# Reshaping a nanobody against a Lokiarchaeota GP-PDE domain

The target was a GP-PDE domain-containing protein from a Candidatus Lokiarchaeota archaeon, possibly just one domain of the full protein.

Target sequence: MKKISLYIGHRGTLVDYDENTLEAFDIAINSGANCIEIDVRRTKDKELLVFHDKTLARTIKGRGKLRNLTYGDVKNLKTKLRNQKIPLLEESMDFITNRTQLLVHLKDERIYKEVLNLIAKKGVLRNCTISGSDFNKLNRYKKTFRPIKTCFNITKGRGLDLNKFVEKGLRKNLKNIPDMINLRSDLISNQFIKACQINDIKSLAWSFLGYKKPLQIIKCLVDNQIDGILFDDYHNLEIIRKN

The site was mostly helical. One stretch of the target ran from Leu22 to Ser31 and included the acidic Glu23 and Asp26. Another supplied Asp94, Phe95, Asn98 and Arg99, with Glu238 contributing from a separate helix.

The binder was a 126-residue nanobody that approached with all three of its binding loops, CDR1, CDR2 and CDR3. Its residues are numbered sequentially, without an antibody numbering scheme.

Starting nanobody: QVQLQESGGGLVQAGGSLRLSCAASERKVRFYPRGWFRQGPGKEREFAAAILYFPSNTYYADSVKGRFTISRDNDKNTVYLQMNSLKPDDTAVYYCAAAKLGTRRGVPRPSDYDYWGQGTQVTVSS

The predicted pose of the binder on its target:
């Protein structure tokens, strides 16, 4: 079986553990992840937390919109499955970057500079990739915060159309191209993978829990030379890493 | 530079107990999987116990299961090995170790660990 270059724990893991917690990061790393993907949002009082949804109710014993809550309001709340805390971004960066690579998904366009300044202050720019849905903004920040890596989330992204990228690639005079492009697994074609290869961009795939047999889909993508997988399930990460 | 320092070794009679401690010098090590290995006279270094970042995730060699308990205090950057019901066969130099990445598959091997202590002698007399 061909090997991929990025074995990414999606929010750490989405199964058996609460997503976006230190515990989920730990199990994913110990299962062979060489990168952990986290989601970042900001509280009302400007604290940066690791959290995916705009609201608490899906994953937290509590309710409300995170942007309307202070850190004081949420710091003692617990996750539903394993009673874990919502981590601060800084503590998650310390945990992850001392062990492996970090992919930071910026859920709010207003926090890019704040998050990048923190990464720079912690001295971990070489260990981090930022991802987002604004192609031009990512390319601009890559230039400013060298050697940070960038990942464009093309599925619902702006500034680069999927069909145009597959057909025509990037313009030859384009500077500061993203290091990675992440695409929902059901949209991946061999032409997408080849377009990434031609442009010296790593192809990433996400969203596997909806398949009847996620592992079979992952194996197929690996055989077709995908560069990285955001694993929803750490068991599948472990199986693929072993092979 | 990461330094691991064992303590708590010594001489004990069969059936007795000892508690080993291992403190780490660098705060980053509080995030790492930790383990205990041992090397008896004329033997290769062998796995005894391991613990991941979260204390509920522990692993033991069959020879020590039920008698040894590994634990950790992340705030003190210290791991412990409580050794009960000691036997002469437990006589060894005990090494603590830390692994940046860790593993939860198979029997942990010395090559899976990045940092090592100098060892502490445990001698179990009949």
């Amino acid at each position: 079986m061909k090997k991929i270059s990025l074995y990414i724990g999606h929010r750490g893991t989405l199964v058996d553990y609460d997503e976006n917690t230190l515990e989920a990061f730990d199990i994913a790393i110990n299962s062979g992840a060489n990168c952990i993907e986290i989601d970042v949002r900001r509280t009302k009082d400007k604290e940066l937390l690791v959290f995916h949804d705009k609201t608490l109710a899906r994953t937290i014993k509590g309710r409300g919109k995170l942007r309307n809550l202070t850190y004081g309001d949420v710091k003692n709340l617990k996750t539903k499955l394993r009673n874990q805390k919502i981590p601060l971004l800084e503590e998650s960066m310390d945990f992850i970057t001392n062990r492996t690579q970090l992919l930071v998904h910026l859920k709010d366009e207003r926090i890019y500079k704040e998050v990048l300044n923190l990464i720079a202050k912690k001295g971990v720019l070489r260990n981090c990739t930022i991802s987002g849905s604004d192609f031009n903004k990512l390319n601009r920040y890559k230039k400013t915060f060298r050697p940070i890596k960038t990942c464009f989330n093309i599925t619902k992204g702006r500034g680069l159309d999927l069909n145009k990228f597959v057909e025509k690639g990037l313009r030859k005079n384009l500077k500061n191209i993203p290091d990675m492009i992440n695409l929902r697994s059901d949209l991946i074609s061999n032409q997408f993978i080849k377009a990434c290869q031609i442009n010296d961009i790593k192809s990433l795939a996400w969203s596997f829990l909806g398949y009847k047999k996620p592992l079979q889909i992952i194996k197929c993508l690996v055989d077709n030379q995908i560069d990285g997988i955001l694993f929803d399930d750490y068991h599948n990460l472990e199986i693929i890493r072993k092979n | 530079q990461v330094q691991l320092q064992e303590s708590g070794g010594g001489l004990v009679q069969a059936g007795g107990s000892l508690r080993l401690s291992c403190a780490a010098s660098e705060r980053k090590v509080r995030f790492y999987p930790r383990g205990w290995f041992r090397q008896g006279p004329g033997k290769e270094r062998e796995f005894a116990a391991a613990i991941l970042y979260f204390p509920s995730n522990t692993y033991y060699a069959d020879s020590v299961k039920g008698r040894f308990t590994i634990s950790r205090d992340n705030d003190k950057n210290t791991v412990y090995l409580q050794m009960n019901s000691l036997k002469p066969d437990d006589t060894a130099v005990y090494y603590c170790a830390a692994a940046k990445l860790g593993t939860r598959r198979g029997v942990p091997r010395p090559s899976d660990y990045d940092y090592w202590g100098q060892g502490t002698q445990v001698t179990v007399s009949s």

All structures here were computed, as was every verdict on whether a mutant bound better or worse; nothing was measured. Each mutant was built on the best design so far and compared with it.

## Contacts across the three loops

The first mutant, Y32F+F54N+L101N, was predicted to improve binding. In CDR2, Phe54 had rested against the target's Leu22, Glu23 and Asp26, whereas Asn54 formed a hydrogen bond with Glu23. An amide plausibly suited that acidic patch better than a nonpolar ring did.

In CDR1, Phe32 stayed against the target's Arg99 but lost the tyrosine's hydrogen bond to the Asn98 backbone. In CDR3, Asn101 settled against the target's Ile29, which Leu101 had only grazed. The nanobody's Tyr53 and Arg104 also gained packing, while its Leu52 eased away. No single substitution could take the credit, and all three were carried forward.

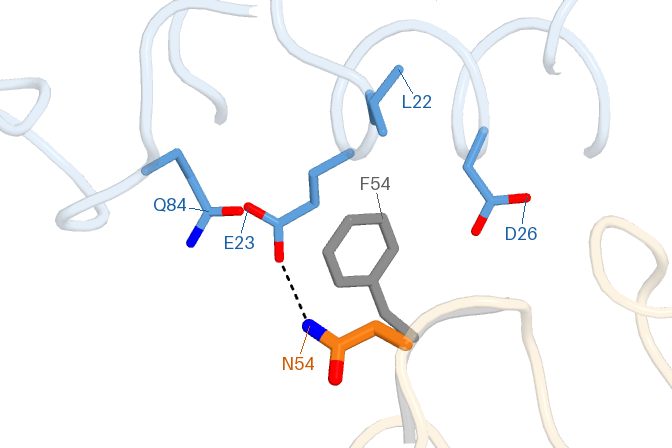
F54N beside the target's Leu22, Glu23, Asp26 and Gln84, with the old side chain in gray, the new one in orange and target residues in blue. Each close-up shows one of several predicted models, with close polar atoms joined by dashes; the text goes by what most predictions agree on, which may be fewer bonds.

K28E+L52I+T103R ranked far lower and was dropped. Lys28 in CDR1 had leaned on the target's Asn98, while Leu52 and Thr103 had made only glancing contacts. The mutant could not be placed reliably on the target, so the cause stayed unclear, though reversing one charge and adding another were both substantial changes.

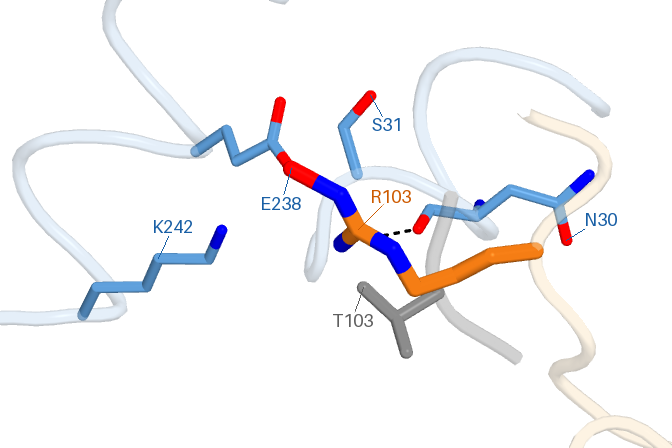
T103R near the target's Asn30, Ser31, Glu238 and Lys242.

P33L+L52E came out ahead in the prediction and became the best design so far. The contacts did not explain why. Pro33 in CDR1 had touched the target's Arg99, yet Leu33 made no lasting contact, and Glu52 brought a negative charge close to the target's Asp26, normally an unfavorable arrangement. Replacing a rigid proline may have let the loop settle differently.

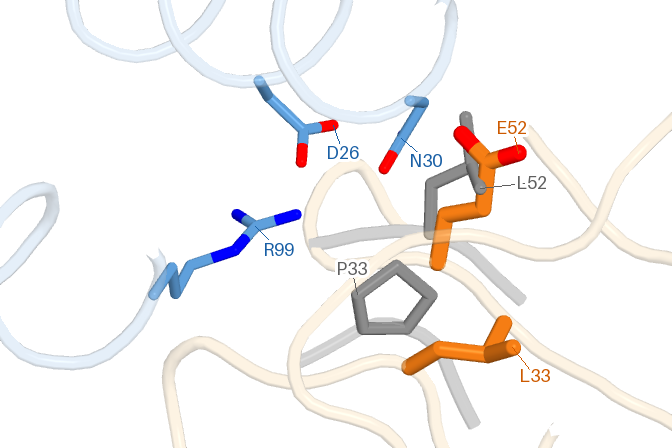
L52E and P33L with the target's Asp26, Asn30 and Arg99.

## Backbone bonds and the aromatic residues

F32Y+E52T+G102S was predicted to impair binding and was not kept. Tyr32 lay against the target's Arg99 as Phe32 had, and Thr52 removed the like-charge pairing without finding a partner. In CDR3, Gly102 had hydrogen-bonded through its backbone to the target's Asn30, but Ser102 only brushed Ile29 and Asn30. The nanobody's Phe31 also lost its backbone bond to Arg99. Those losses may have outweighed a new bond from Tyr53 to the target's Glu23 backbone.

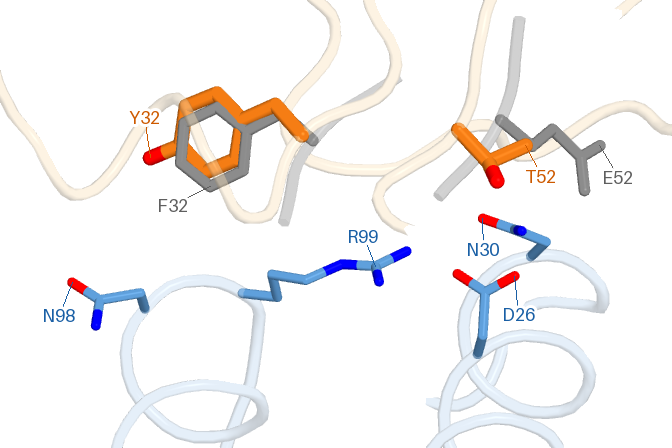
F32Y and E52T with the target's Asp26, Asn30, Asn98 and Arg99.

With F31Y+F32I, the design fell far behind in the prediction, and the pair was discarded. Phe31 had packed against the target's Asp94 and Phe95 and bonded to Arg99 through its backbone, while Phe32 lay against Arg99. No dependable model of the new complex emerged. An extra hydroxyl at 31 or a branched side chain at 32 could have upset the fit.

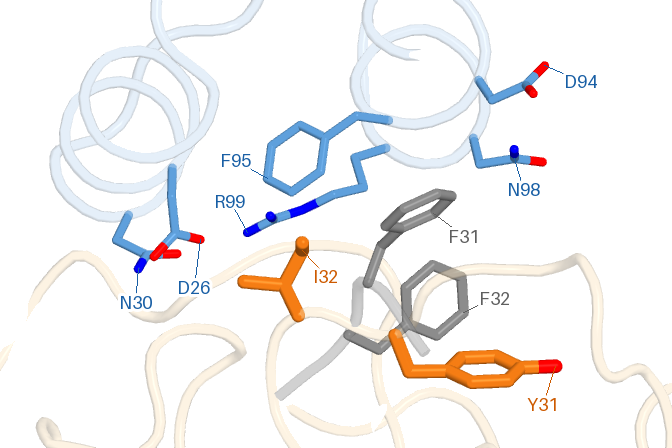
F32I and F31Y, overlaid on the earlier design's pose, with the target's Asp26, Asn30, Asp94, Phe95, Asn98 and Arg99.

Y53N+N54Q also ranked far lower, leaving the best design so far unchanged. The Tyr53 ring had spanned the target's Leu22, Asp26 and Phe95, while Asn54 made only light contact in this comparison. The mutant's position on the target was uncertain, but a small polar asparagine would be a poor substitute for a ring that bridged two helices.

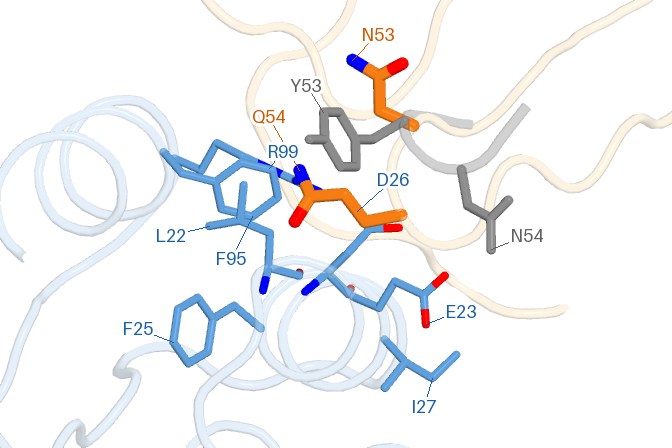
N54Q and Y53N, overlaid on the earlier design's pose, with the target's Leu22, Glu23, Asp26, Phe95 and Arg99 among the residues shown.

## CDR3 and the neighboring loops

N101Q+T103N was predicted to improve binding, and both substitutions were retained. Gln101 kept the packing against the target's Ile29 and added a hydrogen bond to the Arg99 backbone, probably because its extra methylene let the amide reach farther. Asn103 skimmed the target's Asn30 much as Thr103 had. Glutamine was therefore the likelier contributor, although it was not tested alone.

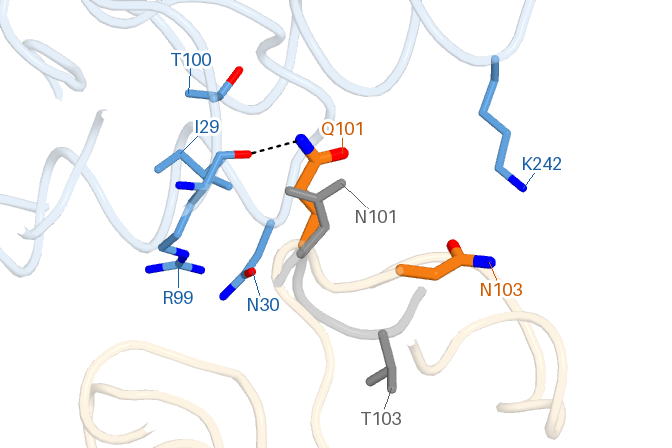
N101Q and T103N with the target's Ile29, Asn30, Arg99, Thr100 and Lys242.

N54F+N103P+S111E came out far behind in the prediction and was set aside. It removed the amide that bonded Asn54 to the target's Glu23, put a proline into CDR3, and added a charge where Ser111 had made no steady contact. Without a trustworthy model of the complex, these effects could not be separated.

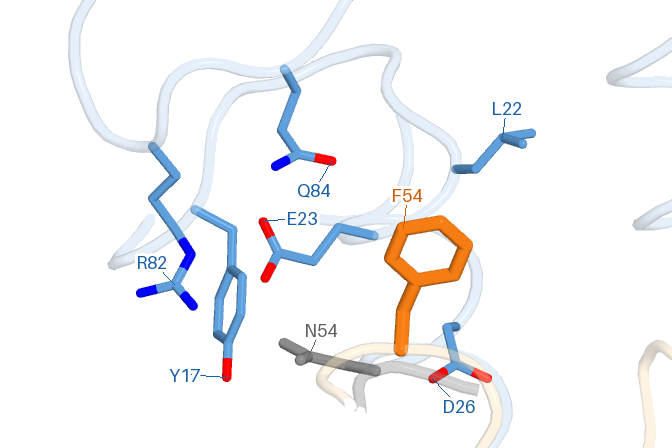
N54F among the target's Tyr17, Leu22, Glu23, Asp26, Arg82 and Gln84.

F32M+Y53F+G102S was predicted to impair binding severely and was not adopted. Phe53 preserved the tyrosine's packing partners, but Met32 held only the target's Arg99, where Phe32 had by now reached Asn98 as well. Ser102 again lacked the glycine's backbone bond to Asn30, suggesting that this part of the loop had little tolerance for a side chain. The nanobody's Gln101 also switched its hydrogen bond from the backbone of the target's Arg99 to that of Ala33.

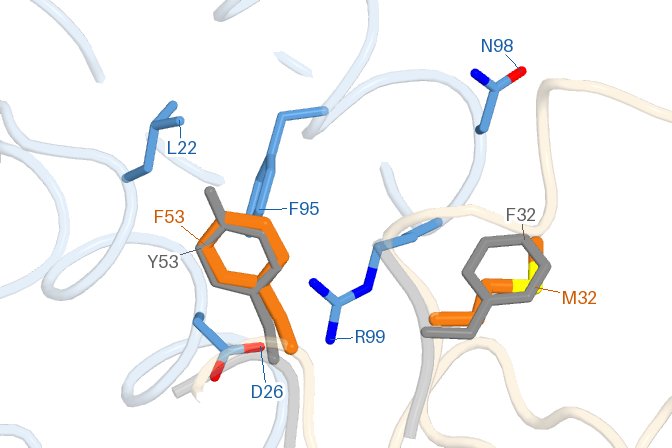
Y53F and F32M with the target's Leu22, Asp26, Phe95, Asn98 and Arg99.

## CDR2 along the Glu23 helix

N54F+N57H+N103P ranked far lower and was rejected. Phe54 touched the target's Glu23 but could not hydrogen-bond to it, and Pro103 remained peripheral. There were gains: His57 packed against and bonded to the target's Tyr17, which Asn57 had hardly reached, and the nanobody's Glu52 and Arg105 found new hydrogen bonds. However, its Tyr53 lost contact with Asp26, and its Arg104 lost a salt bridge to Glu238. The new contacts apparently did not make up for the old ones.

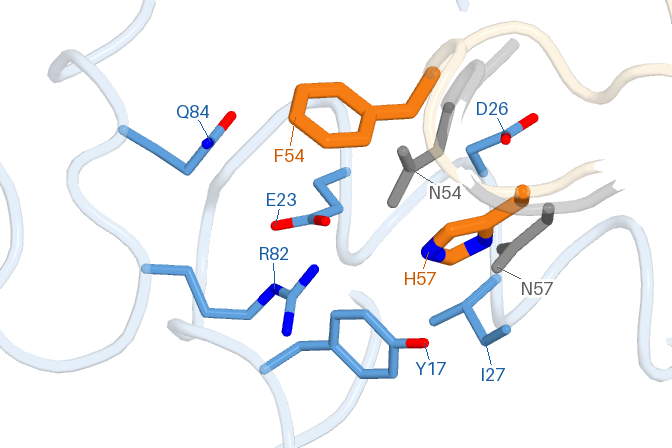
N54F and N57H with the target's Tyr17, Glu23, Asp26, Ile27, Arg82 and Gln84.

For Y53V+Q101N, the predicted outcome was a large setback, so the best design so far stood. No reliable placement was found. Valine was probably too short to cover the target's Leu22, Asp26 and Phe95 as Tyr53 did, and shortening Gln101 put its bond to the Arg99 backbone at risk. Since Asn101 had served in earlier leading designs, the valine was the stronger suspect.

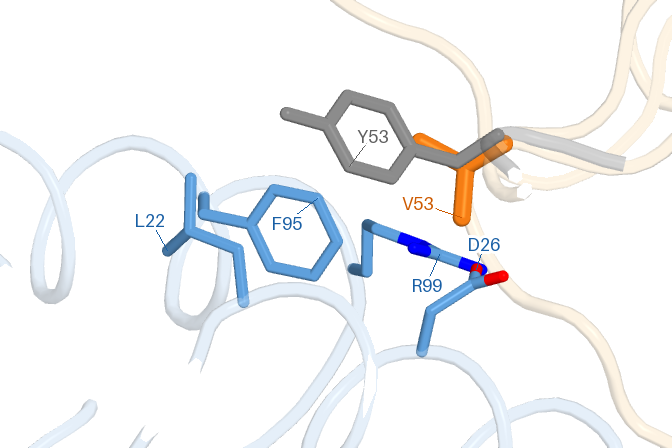
Y53V, overlaid on the earlier design's pose, with the target's Leu22, Asp26, Phe95 and Arg99.

N54F+R109K landed far behind in the prediction and went no further. Its binding position was unresolved. Arg109 in CDR3 had no stable contact with the target and lysine preserved its charge, which pointed toward the loss of Asn54 and its bond to the target's Glu23.

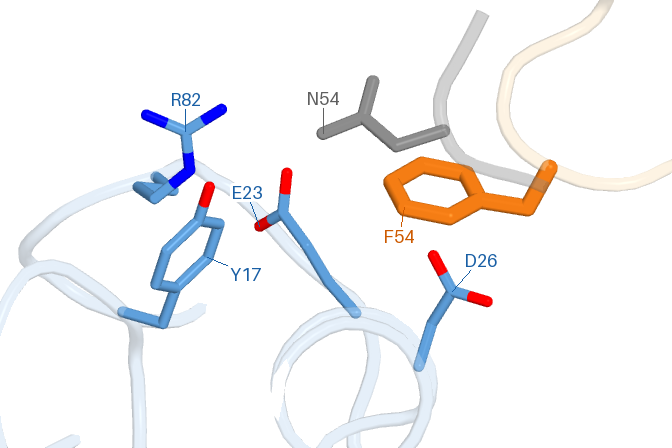
N54F beside the target's Tyr17, Glu23, Asp26 and Arg82.

N54F+Q101N likewise ranked far lower and was not kept. It replaced the side chains that bonded to the target's Glu23 and Arg99 backbone, and it gave no convincing complex. Both residues had appeared in earlier designs that could be modelled, so their cost may have depended on the surrounding substitutions.

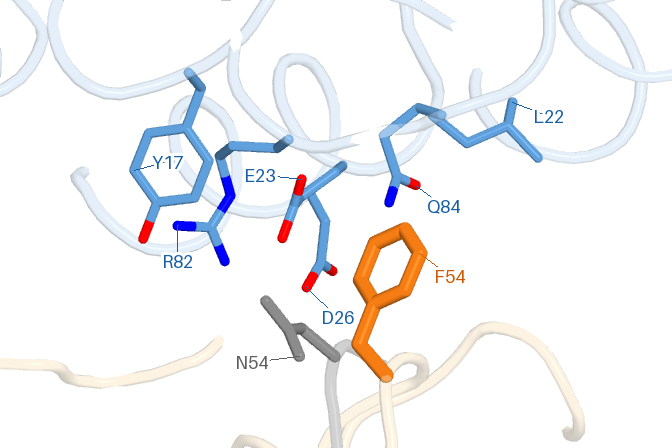
N54F with the target's Tyr17, Leu22, Glu23, Asp26, Arg82 and Gln84.

N54F+N57H was predicted to impair binding heavily and was also discarded. Asn54 and its bond to the target's Glu23 were gone again, and the model was too uncertain to show whether His57 reached Tyr17. Every mutant that restored Phe54 had ranked far lower, whatever accompanied it, which implicated that substitution even though it was never made alone.

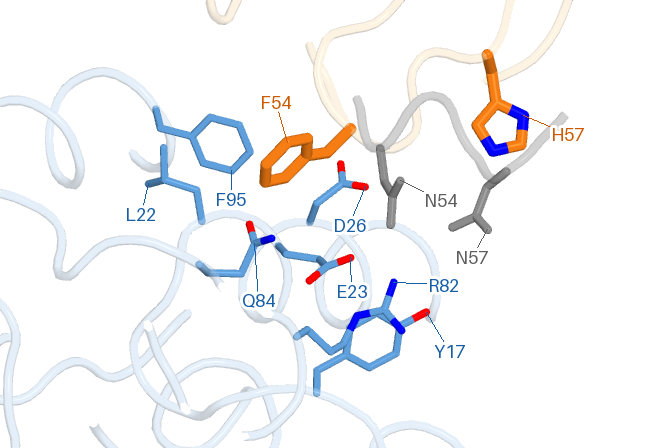
N54F and N57H with the target's Tyr17, Leu22, Glu23, Asp26, Arg82, Gln84 and Phe95.

## The resulting interface

The best design overall carried Y32F+P33L+L52E+F54N+L101Q+T103N. It ranked far higher than the starting nanobody, and its predicted interface was moderately confident.

Final nanobody: QVQLQESGGGLVQAGGSLRLSCAASERKVRFFLRGWFRQGPGKEREFAAAIEYNPSNTYYADSVKGRFTISRDNDKNTVYLQMNSLKPDDTAVYYCAAAKQGNRRGVPRPSDYDYWGQGTQVTVSS

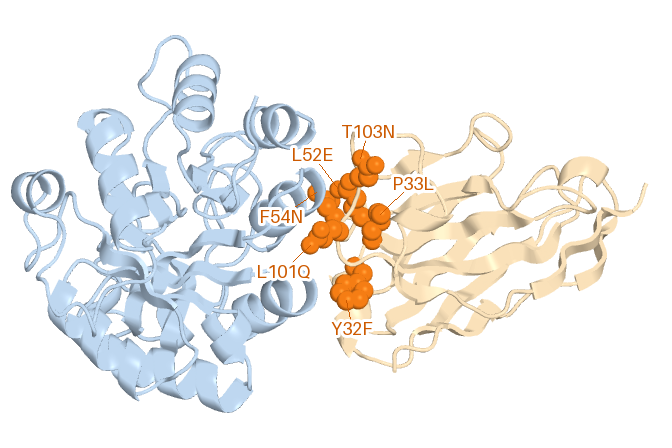
The final complex, with the target in pale blue, the nanobody in pale orange and the side chains that differ from the start as orange spheres.

## What this target wants from a binder

The predictions favored aromatic packing in the middle of the site: the nanobody's Phe31 against the target's Asp94 and Phe95, Phe32 against Asn98 and Arg99, and Tyr53 across Leu22, Asp26 and Phe95. Beside the target's Glu23, they favored a small hydrogen-bonding amide, Asn54.

In CDR3, the preferred residues were Gln101, long enough to reach the target's Arg99 backbone, and Gly102, whose backbone bonded to Asn30. The nanobody's Lys100 also engaged Arg99, and its Arg104 paired with Glu238, although neither was varied. Leu33 and Glu52 came with a predicted gain that their contacts left unexplained.

The predictions argued against phenylalanine at nanobody position 54, serine at 102, and giving up the rings at 32 or 53. Because substitutions always came in groups, these preferences remain inferences, best supported where the same pattern recurred with different partners.